Side-chain swaps in a minibinder against Sinobacterium acylphosphatase

An exposed isoleucine, near the end of a helix and beside an open strand edge, marks the site studied on this acylphosphatase. Every structure and outcome here reflects a computer model's reading of the interface, and none was measured.

Target sequence: MTNTMGTIHGVISGKVQGVWYRRFVEHEAGLYDIHGYAKNLDNGSVEIMLTGEAEQLHEMVKQLIVGPENSRVDKIEITPQRYTELEGFQIL

Starting binder (75 residues): SYEERRRLARENGLIGPYAYLPFSSITISGKKLKRLQKKHREDSKKFEEALDNGEDVEELAKKFRKEFDKILEEN

This is the structural model for those sequences.
Amino acid sequence: MTNTMGTIHGVISGKVQGVWYRRFVEHEAGLYDIHGYAKNLDNGSVEIMLTGEAEQLHEMVKQLIVGPENSRVDKIEITPQRYTELEGFQIL
Amino acid sequence: SYEERRRLARENGLIGPYAYLPFSSITISGKKLKRLQKKHREDSKKFEEALDNGEDVEELAKKFRKEFDKILEEN
């Protein structure tokens, strides 16, 4: 049986910069065998691009809704993307 | 054509054995987001307490996931 691989793009808004949110995303990605990046945007949001098994992406999104202890997530936008092979995880 | 539409969907990660996600685009904010966050925190606390008490947490985790997904899928 093969698992469905997918790629998602996301924008997380709130108190999410300067609170270790990108490191939280990196840590969670490692637990779910998800690759991609987390990037601080000029407007204070964090952008993510995540590639991995669809079921693991679904579970990871649930963790992103809460975020790390010092963060406050006010909005999360997730959009499926064309599947893209990404290696490792980058903090941008 | 049908095949062309499938090719474009596959290139966009929408269909195929390795390319499709189990969910569509989501935007969550406001009261729904706060409900989900509260649910997650409460469930996490109960899960950790059950685990520390040596309880079988498998059925508890399944219940929490189902309840969370139900809220997530609401309008």

That isoleucine, target Ile65, was initially surrounded by binder Leu33, Leu36, Gln37 and Phe68. Binder Ile26 and Ile28 paired backbones with target Ile78 and Ile76, while the loop carrying Leu21 and Phe23 lay near target Ile8, Ala54 and His58. All swaps were in the binder, and each variant was built on and compared with the incumbent, the best design so far.

(1) E11K+N12L+L36I was predicted to bind worse. Ile36 still met target Ile65, and positions 11 and 12 made no lasting contact. The binder shifted, however, losing the His40 hydrogen bond to target Gln63 and the Asp69 salt bridge to target Lys62. No single swap could be blamed.

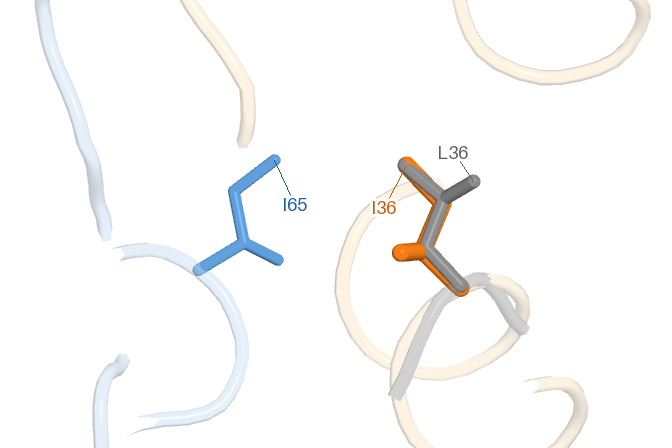
L36I beside target Ile65, with the old side chain gray, the new one orange and target residues blue. These views use one predicted model apiece and draw its polar contacts as dashes; the text follows the consensus of the predictions, so the two can differ.

(2) N12I+R41L+R65L was predicted to diminish binding. Leu65 settled against target Lys62, which the arginine had only grazed, but Ile12 and Leu41 found no partner. In the shifted pose, Phe23 and Ile28 left target Ile8 and Ile76, perhaps outweighing that gain.

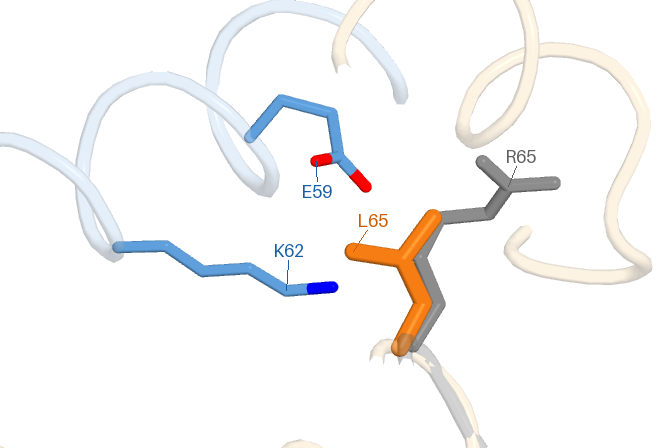
R65L with target Glu59 and Lys62.

(3) With L21T+Q37R, predicted binding was reduced. Leucine 21 had covered target Gly6, Ile8, Ala54 and Pro80; the smaller threonine merely brushed Ala54. Arg37 hydrogen-bonded to the backbone of target Ile65, Val66 and Ser71, but gave up glutamine's bond to Val73.

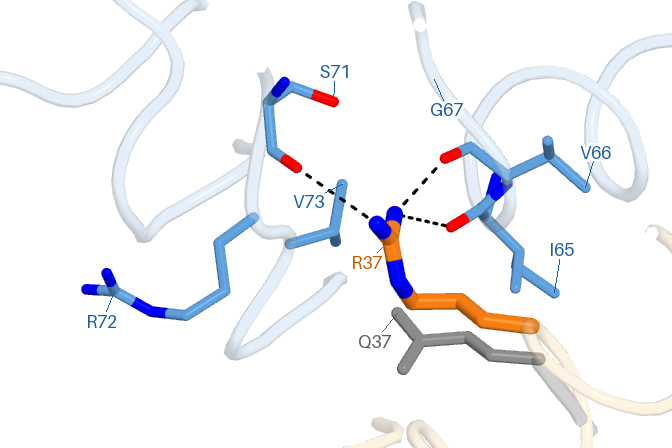
Q37R with target Ile65, Val66, Gly67, Ser71, Arg72 and Val73.

(4) E11Q+Y18F+F68A was predicted to bind worse. Ala68 could not replace the ring that had rested on target Lys62 and Ile65, a plausible cause. Phe18 lost the tyrosine's faint contacts, Gln11 made none, and the binder moved.

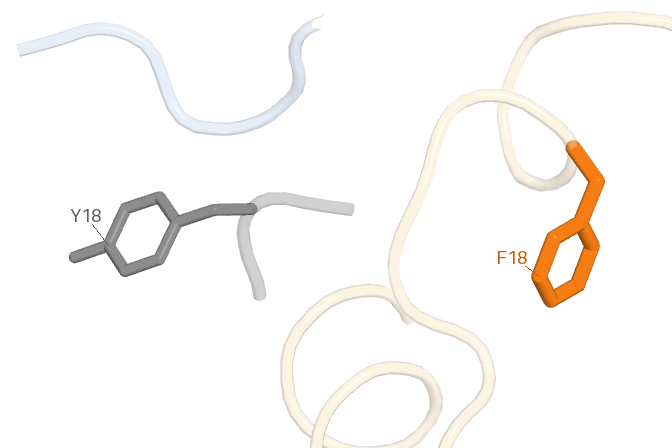
Y18F, with the old binder overlaid on the new pose and no target residue near enough to draw.

(5) L21I+I26L+E48L left predicted binding essentially unchanged. In an altered pose, Ile21 lay against target Ala54 and His58. Leu26 kept the backbone bond to target Ile78 and added side-chain contact, while position 48 stayed off the interface.

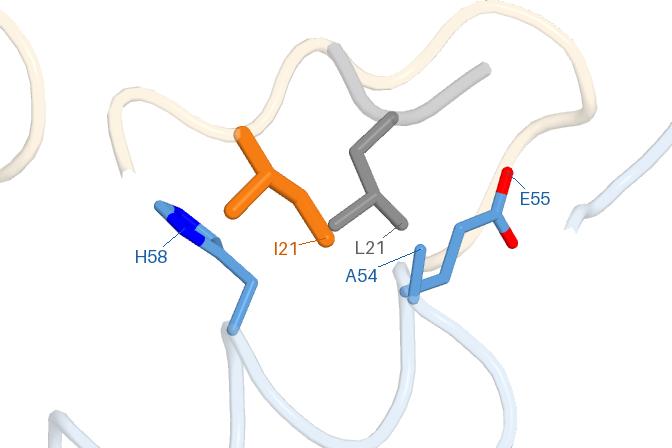
L21I with target Ala54, Glu55 and His58, the old binder overlaid on the new pose.

(6) N12I+L21E+L33A was predicted to diminish binding. Glu21 abandoned the leucine's largely nonpolar patch, and Ala33 retained target Val73 but not Ile65 or Asp74. The binder moved and Gly30 bonded to the backbone of target Asp74, apparently too little to offset the lost hydrophobic cover.

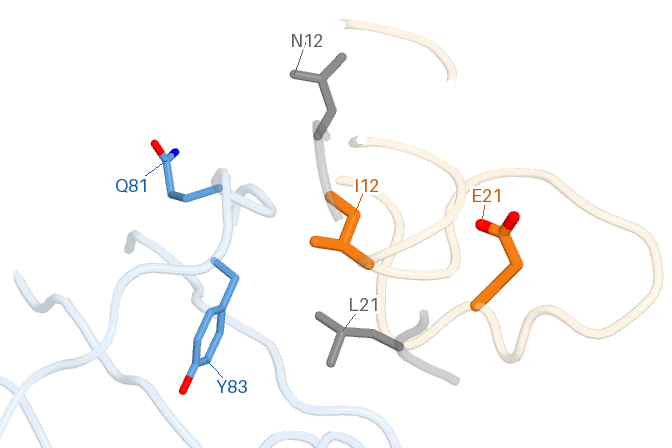
L21E and N12I with target Gln81 and Tyr83, the old binder overlaid on the new pose.

(7) For S25Q+L33Y+R65G, predicted binding was sharply reduced. The model could not place the binder reliably, so no new contacts could be read. Tyrosine may have crowded the space Leu33 filled beside target Ile65, and glycine may have loosened the third helix.

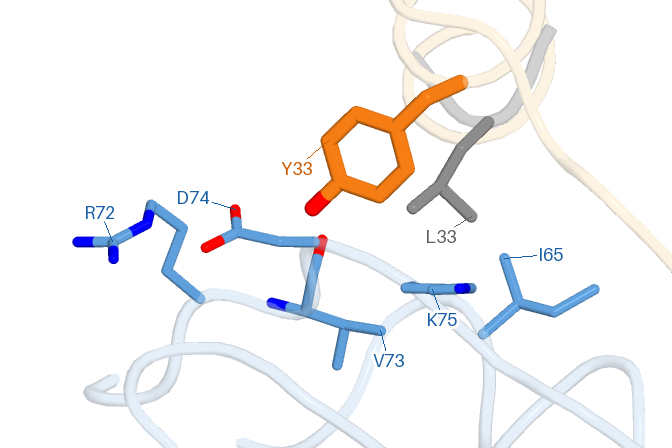
L33Y with target Ile65, Arg72, Val73, Asp74 and Lys75, the variant overlaid on the earlier pose.

(8) Predicted binding was about the same with N12L+P22N+I26L. Asn22 lost the proline's contact with target Ala54, while Leu26 again leaned on target Ile78 and Ile28 reached target Ile65. These changes may have cancelled out.

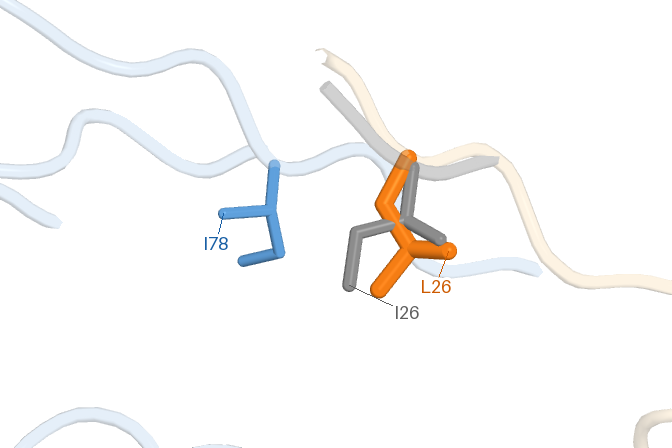
I26L beside target Ile78.

(9) E11V+P17S was predicted to boost binding and became the incumbent. Val11 made no persistent contact, and Ser17 only skimmed target Glu55. The binder repositioned, bringing Arg41 onto target Val66 but taking Phe23 off target Ile8 and His58. The contacts did not explain the gain.

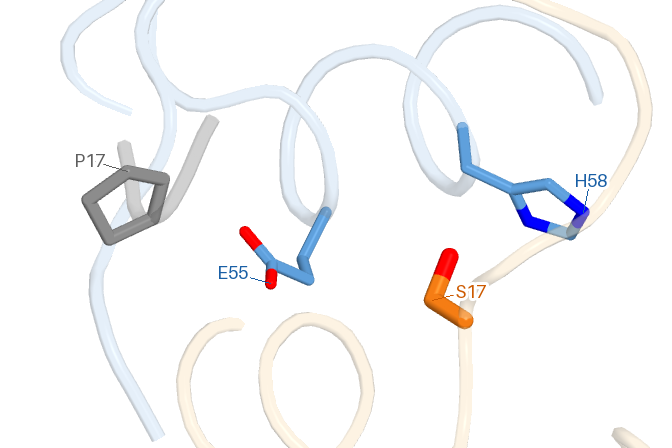
P17S with target Glu55 and His58, the old binder overlaid on the new pose.

(10) E3A+L21K+I26M was predicted to bind better and was carried forward. Ala3 met target Tyr32, Met26 preserved the contacts with target Ile78, and Lys21 largely withdrew from target His58 and Val61. As the pose changed, the first helix engaged: Tyr2 and Arg6 reached target Glu59, and Glu4 reached target Leu31. This added surface may explain the improvement.

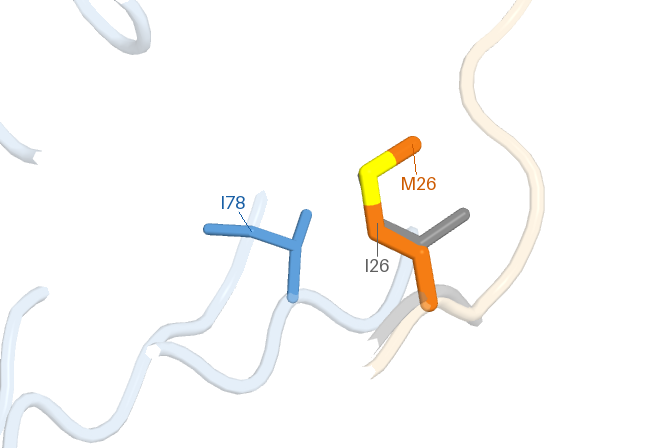
I26M beside target Ile78.

(11) L8K+R65D+L72F was predicted to bind far worse. Phe72 gained contact with target Val61, Lys62 and Ile65, while Lys8 and Asp65 had no steady partner. The first helix rearranged, with Tyr2 and Arg6 leaving target Glu59 and Arg10 trading its salt bridge with target Glu53 for one with Glu59. Extra nonpolar contact was evidently not enough.

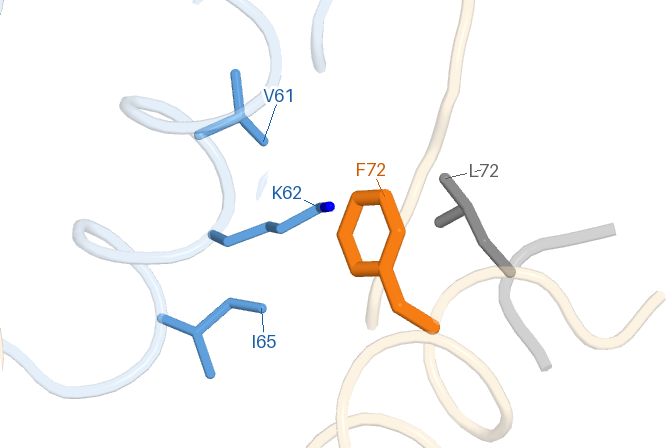
L72F with target Val61, Lys62 and Ile65.

(12) Predicted binding fell with E4A+S24E+S25M. Positions 24 and 25 remained only loosely near target Ile78 and Pro80. Ala4 lost the glutamate's contact with target Leu31, and its neighbours released target Tyr32 and Glu59, suggesting a loosened first helix.

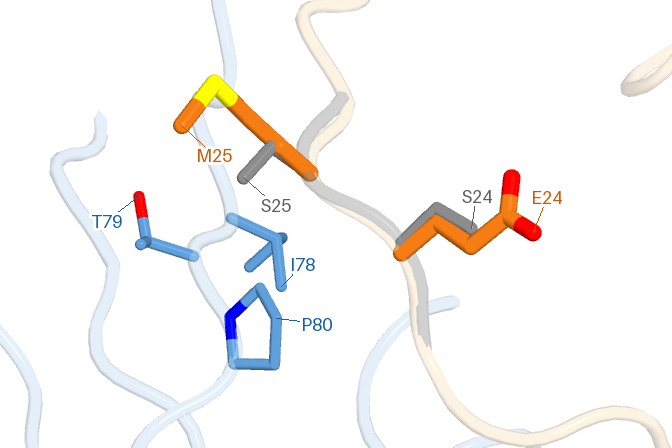
S25M and S24E with target Ile78, Thr79 and Pro80.

(13) K21L+F23L was predicted to diminish binding greatly. Phe23 had by then occupied a pocket formed by target Ile8, Leu57, His58, Val61 and Ile78; Leu23 only grazed target Pro80. The binder shifted and first-helix contacts were lost. Since leucine had served at position 21 in earlier incumbents, the missing ring was the likelier cause.

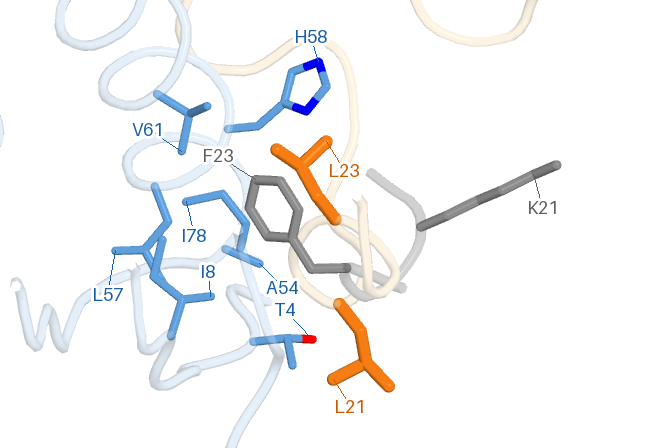
F23L and K21L with target Thr4, Ile8, Ala54, Leu57, His58, Val61 and Ile78.

(14) I28F+L33W was predicted to bind much worse. Phe28 kept the strand pairing, and Trp33 added contact with target Ile76 and a hydrogen bond to the target Val73 backbone. Yet the first helix lost contacts with target Leu31, Tyr32 and Glu59, so the bulkier rings may have disturbed the fit elsewhere.

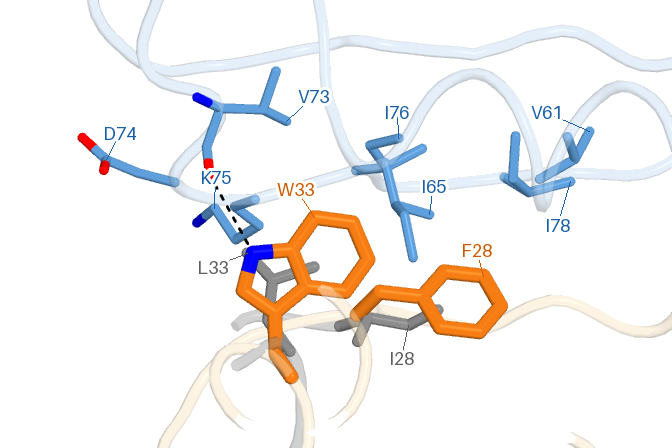
L33W and I28F with target Val61, Ile65, Val73, Asp74, Lys75, Ile76 and Ile78.

(15) R7N+I28T made little difference to predicted binding. Both new residues kept their predecessors' hydrogen bonds to the target backbone, Asn7 at Leu31 and Thr28 at Ile76, while shedding nonpolar contact. Arg10 also lost its salt bridges to target Glu53 and Glu55, which suggested these were dispensable here.

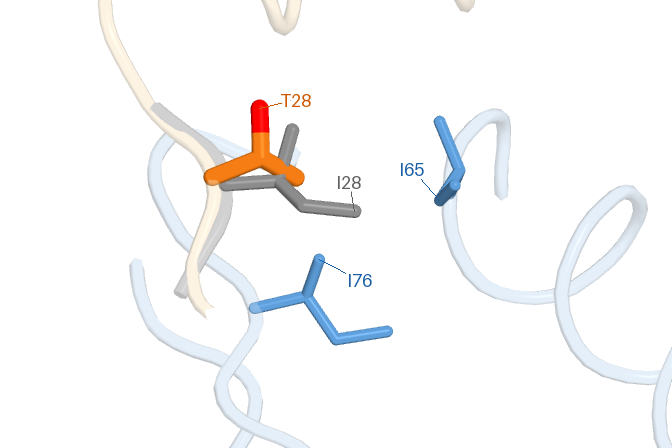
I28T with target Ile65 and Ile76.

(16) With K62E+F64Q+E73Y, predicted binding was improved, making this the incumbent. Tyr73 hydrogen-bonded to target His58, where the glutamate had made no stable contact, although Tyr2 lost its bond to target Glu59. Binder positions 62 and 64 stayed off the target, so the tyrosine was the most visible explanation, though it was not tested alone.

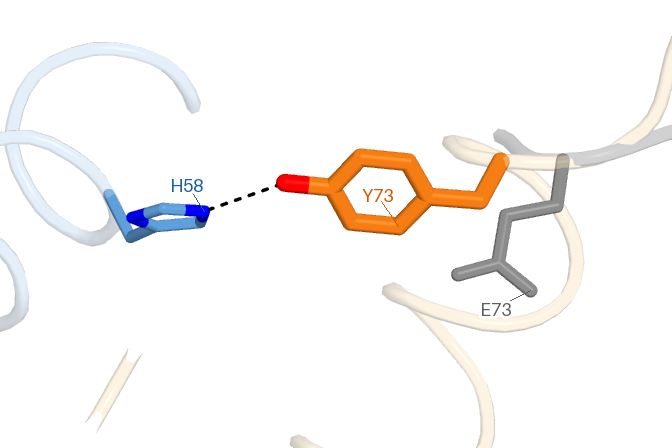
E73Y beside target His58.

(17) Y18L+L33I+F68D was predicted to bind far worse. Leu18 lost the backbone hydrogen bond to target Glu55, and Tyr20 left target Glu55 and His58. Ile33 and Asp68 kept their predecessors' partners, but Arg6 moved from target Glu59 to near the like-charged target Lys62. Loop disruption and charge repulsion may both have contributed.

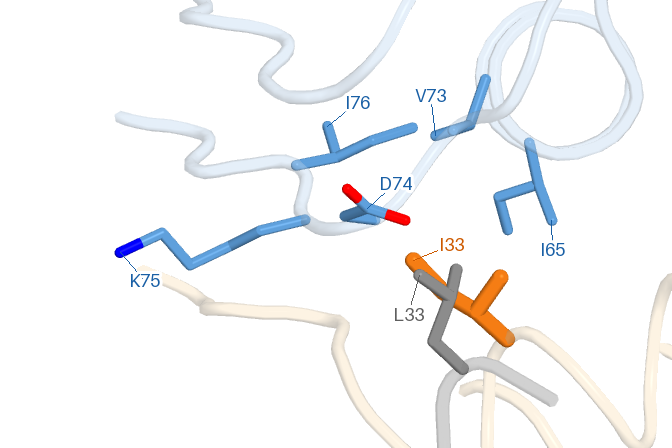
L33I with target Ile65, Val73, Asp74, Lys75 and Ile76.

(18) A19L+Q37D+H40A was predicted to diminish binding. Leu19 gained contact with the target's N-terminus, but Asp37 lost the bonds to the backbone of target Ile65 and Val73, and Ala40 lost the bond to target Gln63. Unlike glutamine's amide, a carboxylate cannot donate hydrogen bonds to backbone carbonyls, which probably mattered.

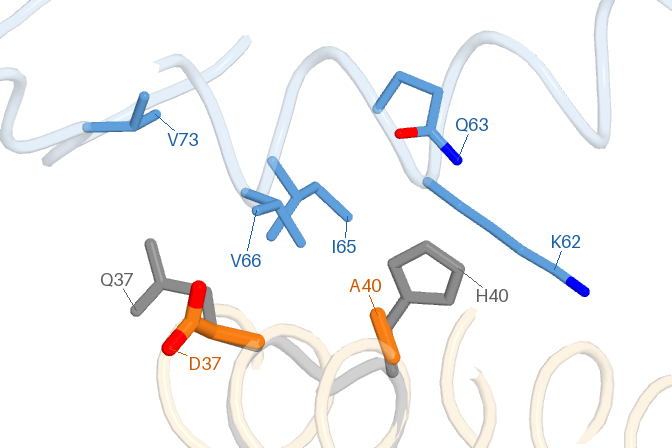
Q37D and H40A with target Lys62, Gln63, Ile65, Val66 and Val73.

(19) For R10Q+Q37V+R65D, predicted binding was greatly reduced. Nonpolar Val37 likewise forfeited the hydrogen bonds to the target backbone. Gln10 replaced salt bridges with hydrogen bonds to target Glu55 and Gln56. Asp65 paired with target Lys62 but sat near the like-charged target Glu59, a possible further cost.

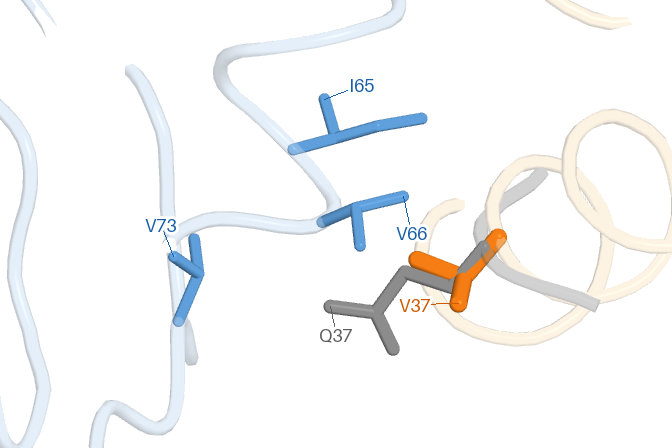
Q37V with target Ile65, Val66 and Val73.

Variant 16 was the best overall, with a confidently modelled interface and far better predicted binding than the start. It carried E3A+E11V+P17S+L21K+I26M+K62E+F64Q+E73Y.

Final binder: SYAERRRLARVNGLIGSYAYKPFSSMTISGKKLKRLQKKHREDSKKFEEALDNGEDVEELAEKQRKEFDKILYEN

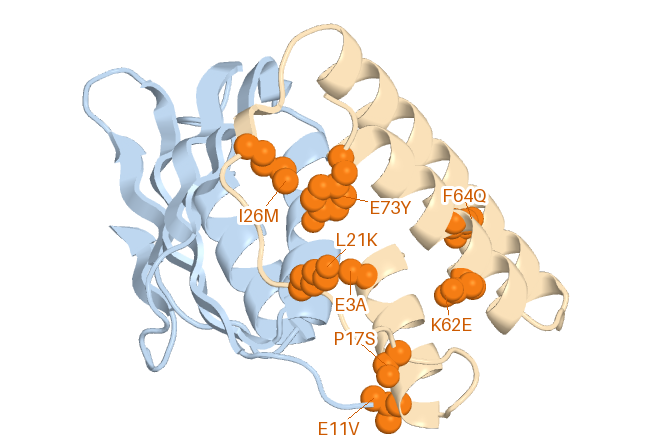
The final complex, with the target pale blue, the binder pale orange and side chains that differ from the start as orange spheres.

Because swaps came in groups, the preferences of single positions remain inferences. The predictions favored a phenylalanine at binder position 23, filling the pocket beside target Ile8 and Val61, and a strand pairing positions 26 and 28 with target Ile78 and Ile76. Isoleucine, leucine and methionine all served at 26, and threonine was tolerated at 28.

Around target Ile65, they favored leucine at 33, since every variant with a smaller, β-branched or aromatic residue there fared worse. They also favored glutamine at 37, bonding to the target backbone, histidine at 40 beside target Gln63, and phenylalanine at 68 against target Lys62. The best design added Tyr73 and Tyr20 at target His58, Glu4 and Arg7 against target Leu31, and Arg6 and Arg10 facing target Glu59, Glu53 and Glu55.

The predictions disfavored variants that removed the ring at 23 or the amide at 37, or replaced binder Arg65 near target Glu59 and Lys62. Large rings that added local contact while the first helix lost its hold were also disfavored.